The target was redox-active disulfide protein 2, from Bacteria: MLIEVFGPGCAKCETLLRNAKAAVEQSGGDHAVVKISDYAAMAARGILSTPALAIDGQLKFQGKVASPTEILDLIKA
The binder was a nanobody, numbered here sequentially along its chain, and the first template was this starting design: QVQLQESGGGLVQAGGSLRLSCAVSGITVRLYATYWYRQAPGKQRELVAIIMSSGRTFYADSAKGRFTISRDNTKNTVYLQMDNLKPEDTAVYYCNALRGTASYWGQGTQVTVSS

Here is the predicted structure of the unmutated complex.
Amino acid sequence: MLIEVFGPGCAKCETLLRNAKAAVEQSGGDHAVVKISDYAAMAARGILSTPALAIDGQLKFQGKVASPTEILDLIKA
Amino acid sequence: QVQLQESGGGLVQAGGSLRLSCAVSGITVRLYATYWYRQAPGKQRELVAIIMSSGRTFYADSAKGRFTISRDNTKNTVYLQMDNLKPEDTAVYYCNALRGTASYWGQGTQVTVSS
């Protein structure tokens, strides 16, 4: 799975990135995490509020910091 | 100093194929995630495909089964093979390379699919 974390480097954005990495680590699967801070890329993905998270190219949420448990549940869903 | 240049667009009949190229200079493309986007007239730009630095690939639903993203590290180039083209694939196609905070865009190549 590809997990994309969107944000311009704010504290919430870094927290979400850390939580996504923790969730991937707990999953034990072959997953990748990438951070995207480019505003043009965020606009192209329809993101209006950061931080945001997408899994396999599909936006799952924006404007909040999900816990590692919440992200792990999205990975397993 | 960093340049991404798309090429390979053109006019093609429905059912046909095209291969787009994103030739990259100034960075080593293998170290970046590379995205293909497209934008049809009057529409917002949309994701088409992704190739990660690892070589893993991901596709938007509109591209699955018809398009293939690939990378040639020796030519520092990313490709989008587009098969079974439809008129709704008509758009300007853009490549985007990113790593961490670095993000670079090409200027786009036009693809026109006639019925």
Every structure and every binding outcome described here was computed by a model, and none of it was measured in an experiment.

## Trial 1

The first replacement was asparagine 96 to glycine, in CDR3. It was predicted to weaken binding, by a plain margin, so the starting design remained the template.

In the template, Asn96 made only a light contact with the target's Asp38. With Gly96, the model no longer settled on a reliable placement of the binder. Glycine has no side chain, so that light contact was bound to go, but so small a contact hardly accounts for the whole loss. One possible inference is that Asn96 mattered more to the loop around it than to the target.

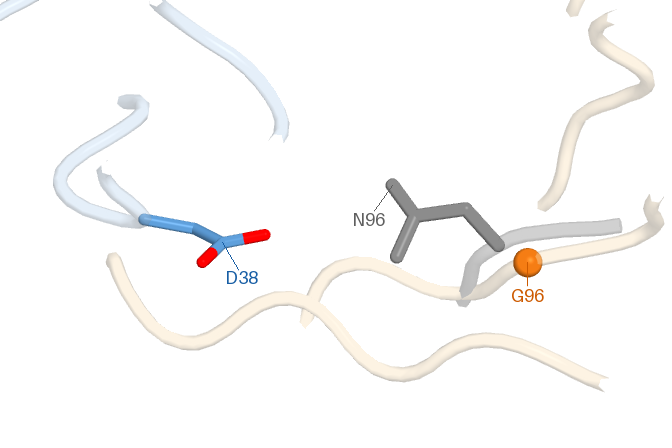
The asparagine 96 to glycine replacement, laid onto the template's pose near target residue Asp38, with the old side chain in gray, the new one in orange and the target in blue. Dashes in these pictures mark polar contacts in a single prediction; the text counts only contacts that most of the models share.

## Trial 2

Next came methionine 52 to asparagine, in CDR2. Predicted binding was about the same as the template's, and the template was kept.

Met52 had rested against two hydrophobic target residues, Leu2 and Val34. Asn52, shorter and polar, held no lasting contact with the target. Losing that greasy contact cost nothing visible in the prediction, which suggests that Met52 had been contributing little.

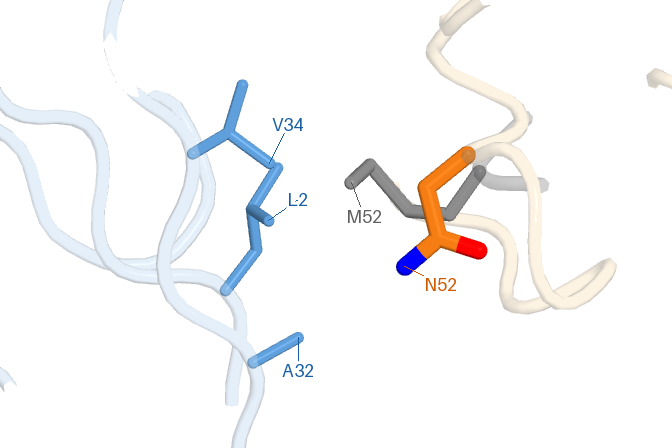
The methionine 52 to asparagine replacement, beside target residues Leu2, Ala32 and Val34.

## Trial 3

The third trial returned to CDR3 with asparagine 96 to threonine. This variant underperformed the template in silico, again by a plain margin, and was not carried forward.

The starting point was the same slight contact between Asn96 and the target's Asp38. Thr96 is still polar, yet the model again failed to find a dependable binding arrangement. Polarity alone therefore did not seem to be enough at this position. The contacts do not explain the loss, though it fits the earlier inference that Asn96 supports its own loop.

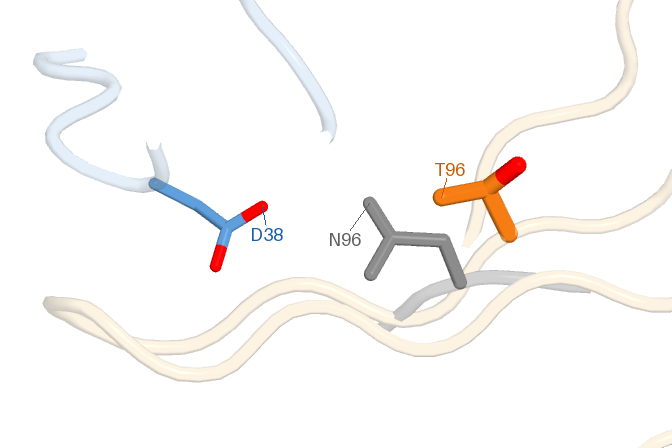
The asparagine 96 to threonine replacement, laid onto the template's pose near target residue Asp38.

## Trial 4

Threonine 101 to glutamine was the next replacement, also in CDR3. It left predicted binding essentially unchanged, and the template stayed as it was.

Thr101 had only grazed the target's Ser37, and the longer Gln101 did the same. Elsewhere, the binder's Asp61 gained a hydrogen bond to the target's Gln58, without any visible benefit to the prediction. Position 101 appeared to lie at the margin of the interface, where one polar side chain could stand in for another.

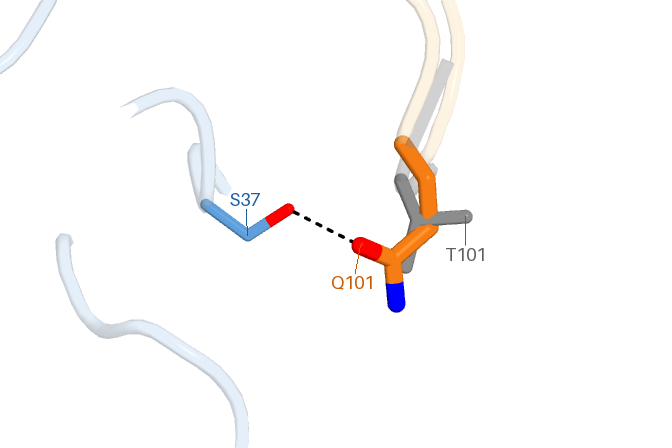
The threonine 101 to glutamine replacement, near target residue Ser37.

## Trial 5

Three replacements were made together: methionine 52 to asparagine and serine 54 to aspartate in CDR2, and glycine 100 to serine in CDR3. The combination outperformed the template in silico by a large margin, and it became the new template.

The direct contacts changed little. Asn52 lightly touched the target's Leu2, Ala32 and Val34, where Met52 had made firmer contact with Leu2 and Val34. Asp54 brushed Ala32, which Ser54 had not steadily reached. Ser100 kept the faint contacts with Lys35 and Ser37 that Gly100 already had.

Nothing in that list accounts for so large a predicted gain. Asparagine 52 on its own had been neutral in the starting design, so the improvement probably depended on aspartate 54, serine 100 or the combination. No trial separated them.

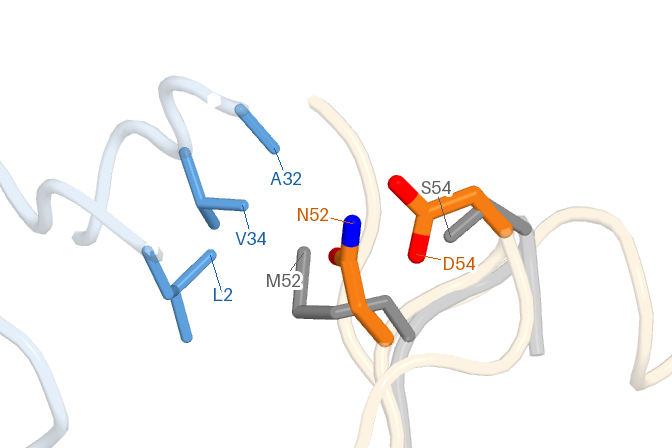
The methionine 52 to asparagine and serine 54 to aspartate replacements, beside target residues Leu2, Ala32 and Val34.

## Trial 6

On the new template, isoleucine 50 was changed to tyrosine, in CDR2. A large loss was predicted, and the replacement was dropped.

Ile50 had lain against the target's Leu2, one hydrophobic side chain against another. Tyr50 is much bulkier and carries a polar hydroxyl, and with it the model lost its grip on how the two proteins fit together. The likely reason is size: a space that suited isoleucine may not have had room for an aromatic ring.

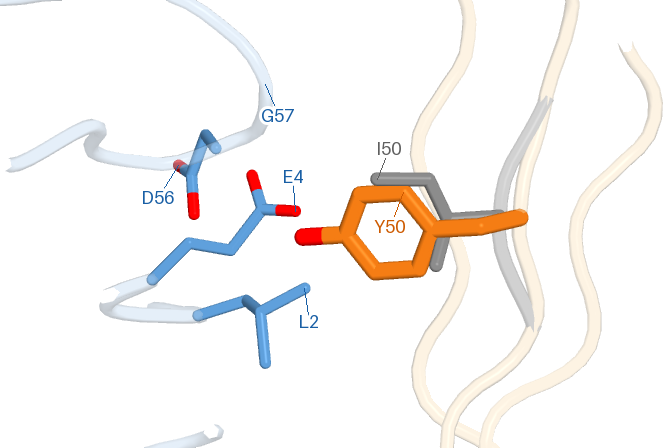
The isoleucine 50 to tyrosine replacement, laid onto the template's pose near target residues Leu2, Glu4, Asp56 and Gly57.

## Trial 7

Tyrosine 35 to threonine followed, in CDR1. Predicted binding was far weaker than the template's, so the template did not change.

Tyr35 had done two jobs at the target's Glu4, forming a hydrogen bond and laying its side chain against the same residue. Thr35 keeps a hydroxyl but is far smaller and has no ring. No trustworthy complex emerged from the model. A hydroxyl without the reach and bulk of tyrosine was, by inference, not sufficient.

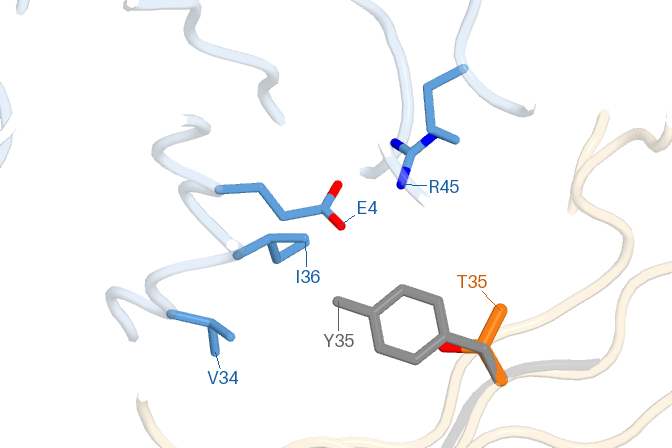
The tyrosine 35 to threonine replacement, laid onto the template's pose near target residues Glu4, Val34, Ile36 and Arg45.

## Trial 8

The same position was tested with tyrosine 35 to asparagine. This too was predicted to weaken binding greatly, and the template was retained.

Asn35 can form hydrogen bonds, but it is small and lacks the aromatic surface that Tyr35 had set against Glu4. Once more, the prediction gave no clear view of a bound state. As with threonine, a small polar side chain did not appear able to replace tyrosine here.

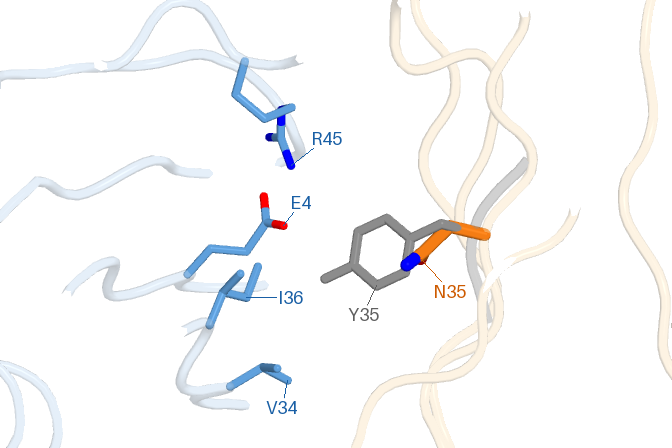
The tyrosine 35 to asparagine replacement, laid onto the template's pose near target residues Glu4, Val34, Ile36 and Arg45.

## Trial 9

Attention then moved to CDR3, with leucine 98 to tyrosine. The variant fell far below the template in predicted binding and was set aside.

Leu98 had sat against the target's Ile36, a purely hydrophobic pairing. Tyr98 is larger and partly polar, and its placement against the target could not be predicted with any assurance. The inference is that this spot favors a compact, greasy side chain over a big aromatic one.

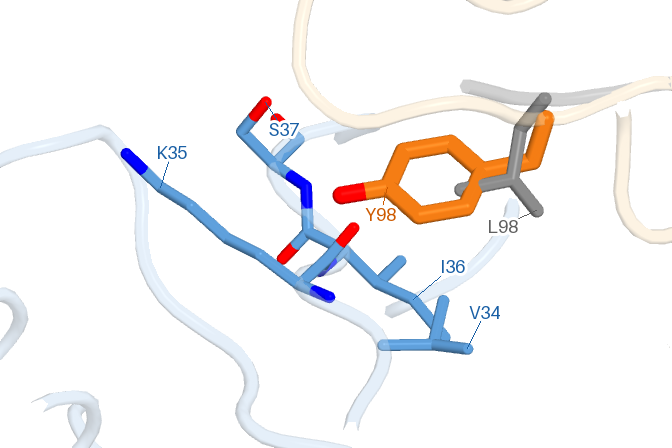
The leucine 98 to tyrosine replacement, laid onto the template's pose near target residues Val34, Lys35, Ile36 and Ser37.

## Trial 10

Tyrosine 35 to phenylalanine was the subtlest change tried at this CDR1 position, since it removes only the hydroxyl. The predicted loss was nevertheless large, and the template stood.

Phe35 keeps the ring but cannot make the side-chain hydrogen bond that Tyr35 had formed with the target's Glu4. The model did not arrive at a credible complex. Beside the threonine and asparagine results, this suggests that ring and hydroxyl were needed together: phenylalanine had only the ring, threonine only a hydroxyl, and asparagine neither.

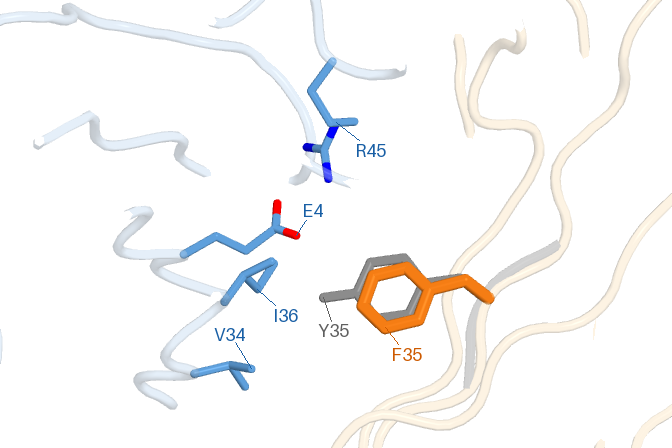
The tyrosine 35 to phenylalanine replacement, laid onto the template's pose near target residues Glu4, Val34, Ile36 and Arg45.

## Trial 11

In CDR2, phenylalanine 58 was changed to leucine. Predicted binding was stronger, by a plain margin, and the variant was adopted as the template.

Phe58 had contacted the target's Met1, Leu2 and Asp56. Leu58 kept Leu2 and Asp56 but gave up Met1. At the same time, the binder's Asn52 and Arg56 both came to rest against Leu2. A smaller hydrophobic side chain may have left room for these neighbors, so that several residues shared Leu2.

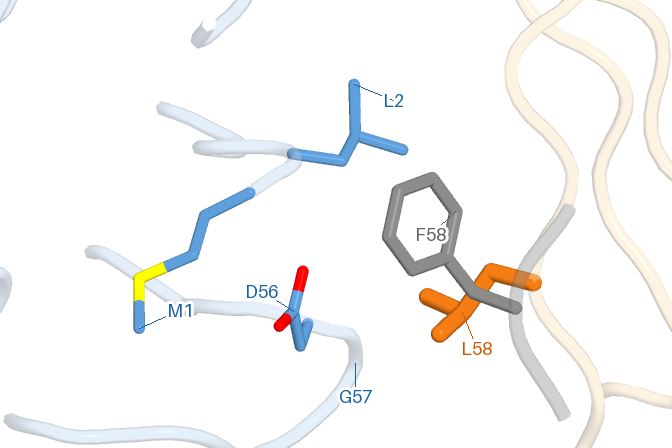
The phenylalanine 58 to leucine replacement, beside target residues Met1, Leu2, Asp56 and Gly57.

## Trial 12

The newly installed residue was tested in turn, with leucine 58 to arginine. A large drop in binding was predicted, and Leu58 was kept.

Arg58 did find partners: its side chain hydrogen-bonded to the backbone of the target's Gly57 and lay against that residue. But the whole binder shifted. Ile50 and Arg56 came away from Leu2, while Arg45 exchanged Ala44 for Ala40. Ala33 gained contact with Leu2, and Tyr37 with Ala41. The new contacts evidently did not make up for the old arrangement, perhaps because a long, charged side chain suited this partly hydrophobic spot poorly.

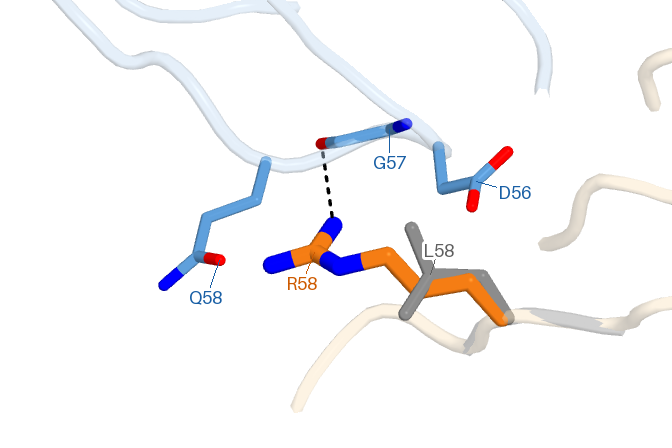
The leucine 58 to arginine replacement, with the old binder laid onto the new pose near target residues Asp56, Gly57 and Gln58.

## Trial 13

Three replacements arrived together: tyrosine 35 to arginine in CDR1, isoleucine 50 to histidine in CDR2, and threonine 101 to asparagine in CDR3. The set was predicted to bind far more weakly than the template, which was left unchanged.

The changes removed Tyr35 from Glu4 and Ile50 from Leu2, and altered Thr101, which had only skimmed Lys35 and Ser37. The model could not say with confidence where this binder would sit. Arg35 might have been expected to attract the negatively charged Glu4, but no such benefit appeared. Because the three changes were never separated, the loss cannot be assigned to any one of them.

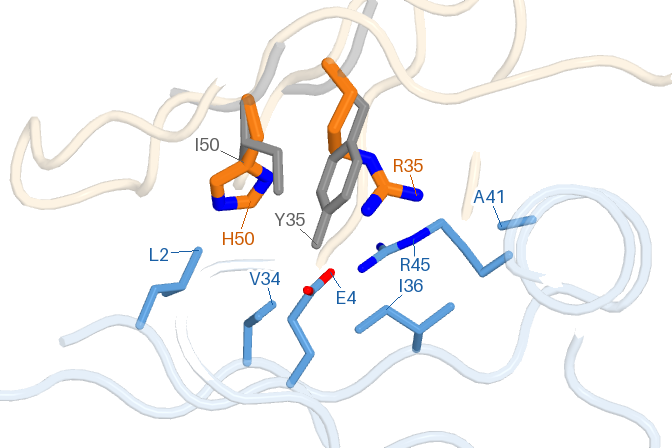
The tyrosine 35 to arginine and isoleucine 50 to histidine replacements, laid onto the template's pose near target residues Leu2, Glu4, Val34, Ile36, Ala41 and Arg45.

## Trial 14

Aspartate 54 to tyrosine came next, in CDR2. It heavily underperformed the template in silico, and Asp54 remained.

Asp54 had made only a passing contact with the target's Ala32. Tyr54 replaced a small, charged side chain with a large aromatic one, and the predicted complex became unreliable. Bulk is a plausible cause. The result argues against tyrosine here, but it does not show that aspartate was what had helped earlier.

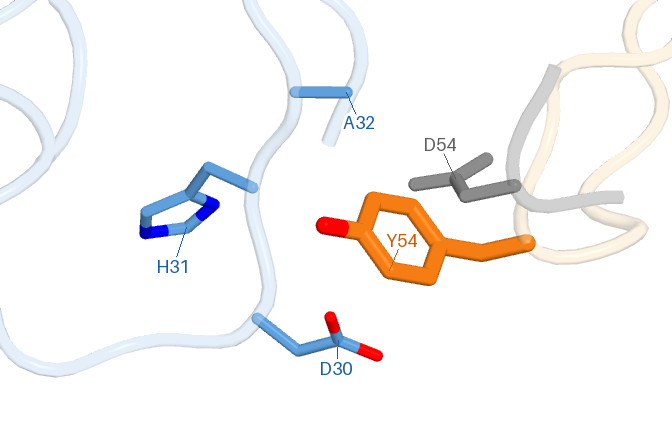
The aspartate 54 to tyrosine replacement, near target residues Asp30, His31 and Ala32.

## Trial 15

Arginine 56 to glutamate reversed a charge in CDR2. The predicted loss was large, and the template was not altered.

Arg56 had been a busy residue. It formed a salt bridge with the target's Asp30, its side chain hydrogen-bonded to that residue's backbone, and it lay against Leu2 and His31. Glu56 would set a negative charge near the negative Asp30, so repulsion in place of attraction is the natural inference. The model found no convincing way to dock the variant.

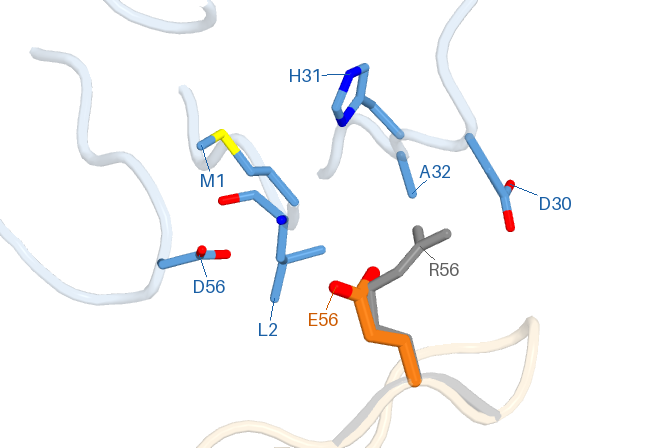
The arginine 56 to glutamate replacement, laid onto the template's pose near target residues Met1, Leu2, Asp30, His31, Ala32 and Asp56.

## Trial 16

Leucine 98 to valine revisited the hydrophobic position in CDR3. A plain gain in binding was predicted, and the variant became the template.

Val98 kept the contact with the target's Ile36 that Leu98 had made. Around it, the binder's Ala33 gained contact with Val34, and Tyr35 reached Ile36 as well as Glu4. Valine is slightly smaller than leucine but equally greasy, which may have let these neighbors settle closer.

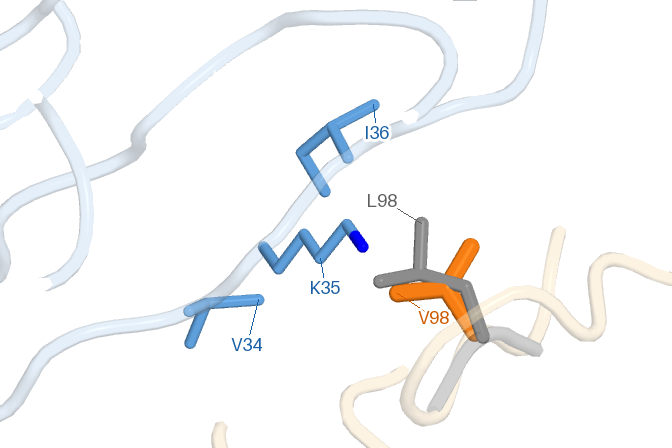
The leucine 98 to valine replacement, beside target residues Val34, Lys35 and Ile36.

## The final design

The last template was the best design overall, with predicted binding far stronger than the starting design's. It carried asparagine 52, aspartate 54, leucine 58, valine 98 and serine 100: QVQLQESGGGLVQAGGSLRLSCAVSGITVRLYATYWYRQAPGKQRELVAIINSDGRTLYADSAKGRFTISRDNTKNTVYLQMDNLKPEDTAVYYCNAVRSTASYWGQGTQVTVSS

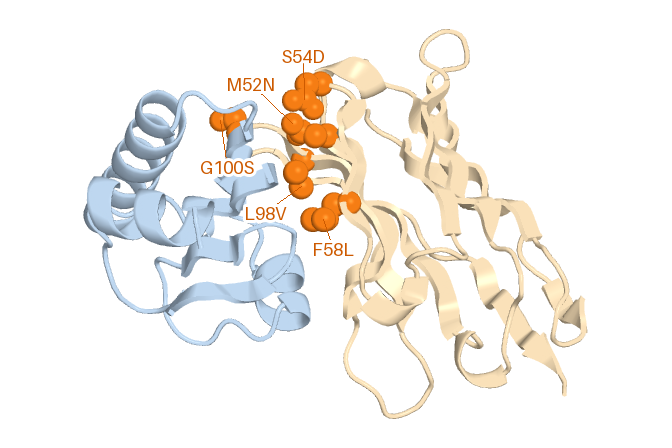
The whole final complex, with the target in pale blue, the binder in pale orange and the side chains that differ from the starting design as orange spheres.

## What this target wants from a binder

The predictions favored a tyrosine at position 35, where the ring and the hydroxyl together served Glu4. Threonine, asparagine and phenylalanine each lost heavily there, and arginine failed as part of a set. They also favored a positive charge at position 56 to pair with the target's Asp30; the one reversal tried was costly.

Between these polar anchors, the target's Leu2 and Ile36 called for modest hydrophobic side chains. Isoleucine served at position 50, where tyrosine failed alone and histidine failed in company. Leucine did better than phenylalanine at position 58, and arginine did badly. Valine did better than leucine at position 98, and tyrosine did badly. Large aromatics and added charge were the things to avoid at these spots.

Other lessons are looser. Asparagine 96 is best left alone, since both glycine and threonine weakened the prediction for reasons the contacts do not show. Position 101 tolerated glutamine. Position 52 accepted asparagine without loss, and position 54 did not accept tyrosine. The combination of asparagine 52, aspartate 54 and serine 100 is worth keeping together, because its large predicted gain was never traced to a single member.

Several framework contacts were never tested: Tyr37 against Ala44 and Arg45, Arg45 against Ala44, Leu47 against Arg45, and Trp105 against Ala40 and Ala41 with a hydrogen bond to Asp38. Ser103 in CDR3, also hydrogen-bonded to Asp38, was likewise left untouched. All of these persisted in the final model, so keeping them is the cautious choice, though their individual worth remains unknown.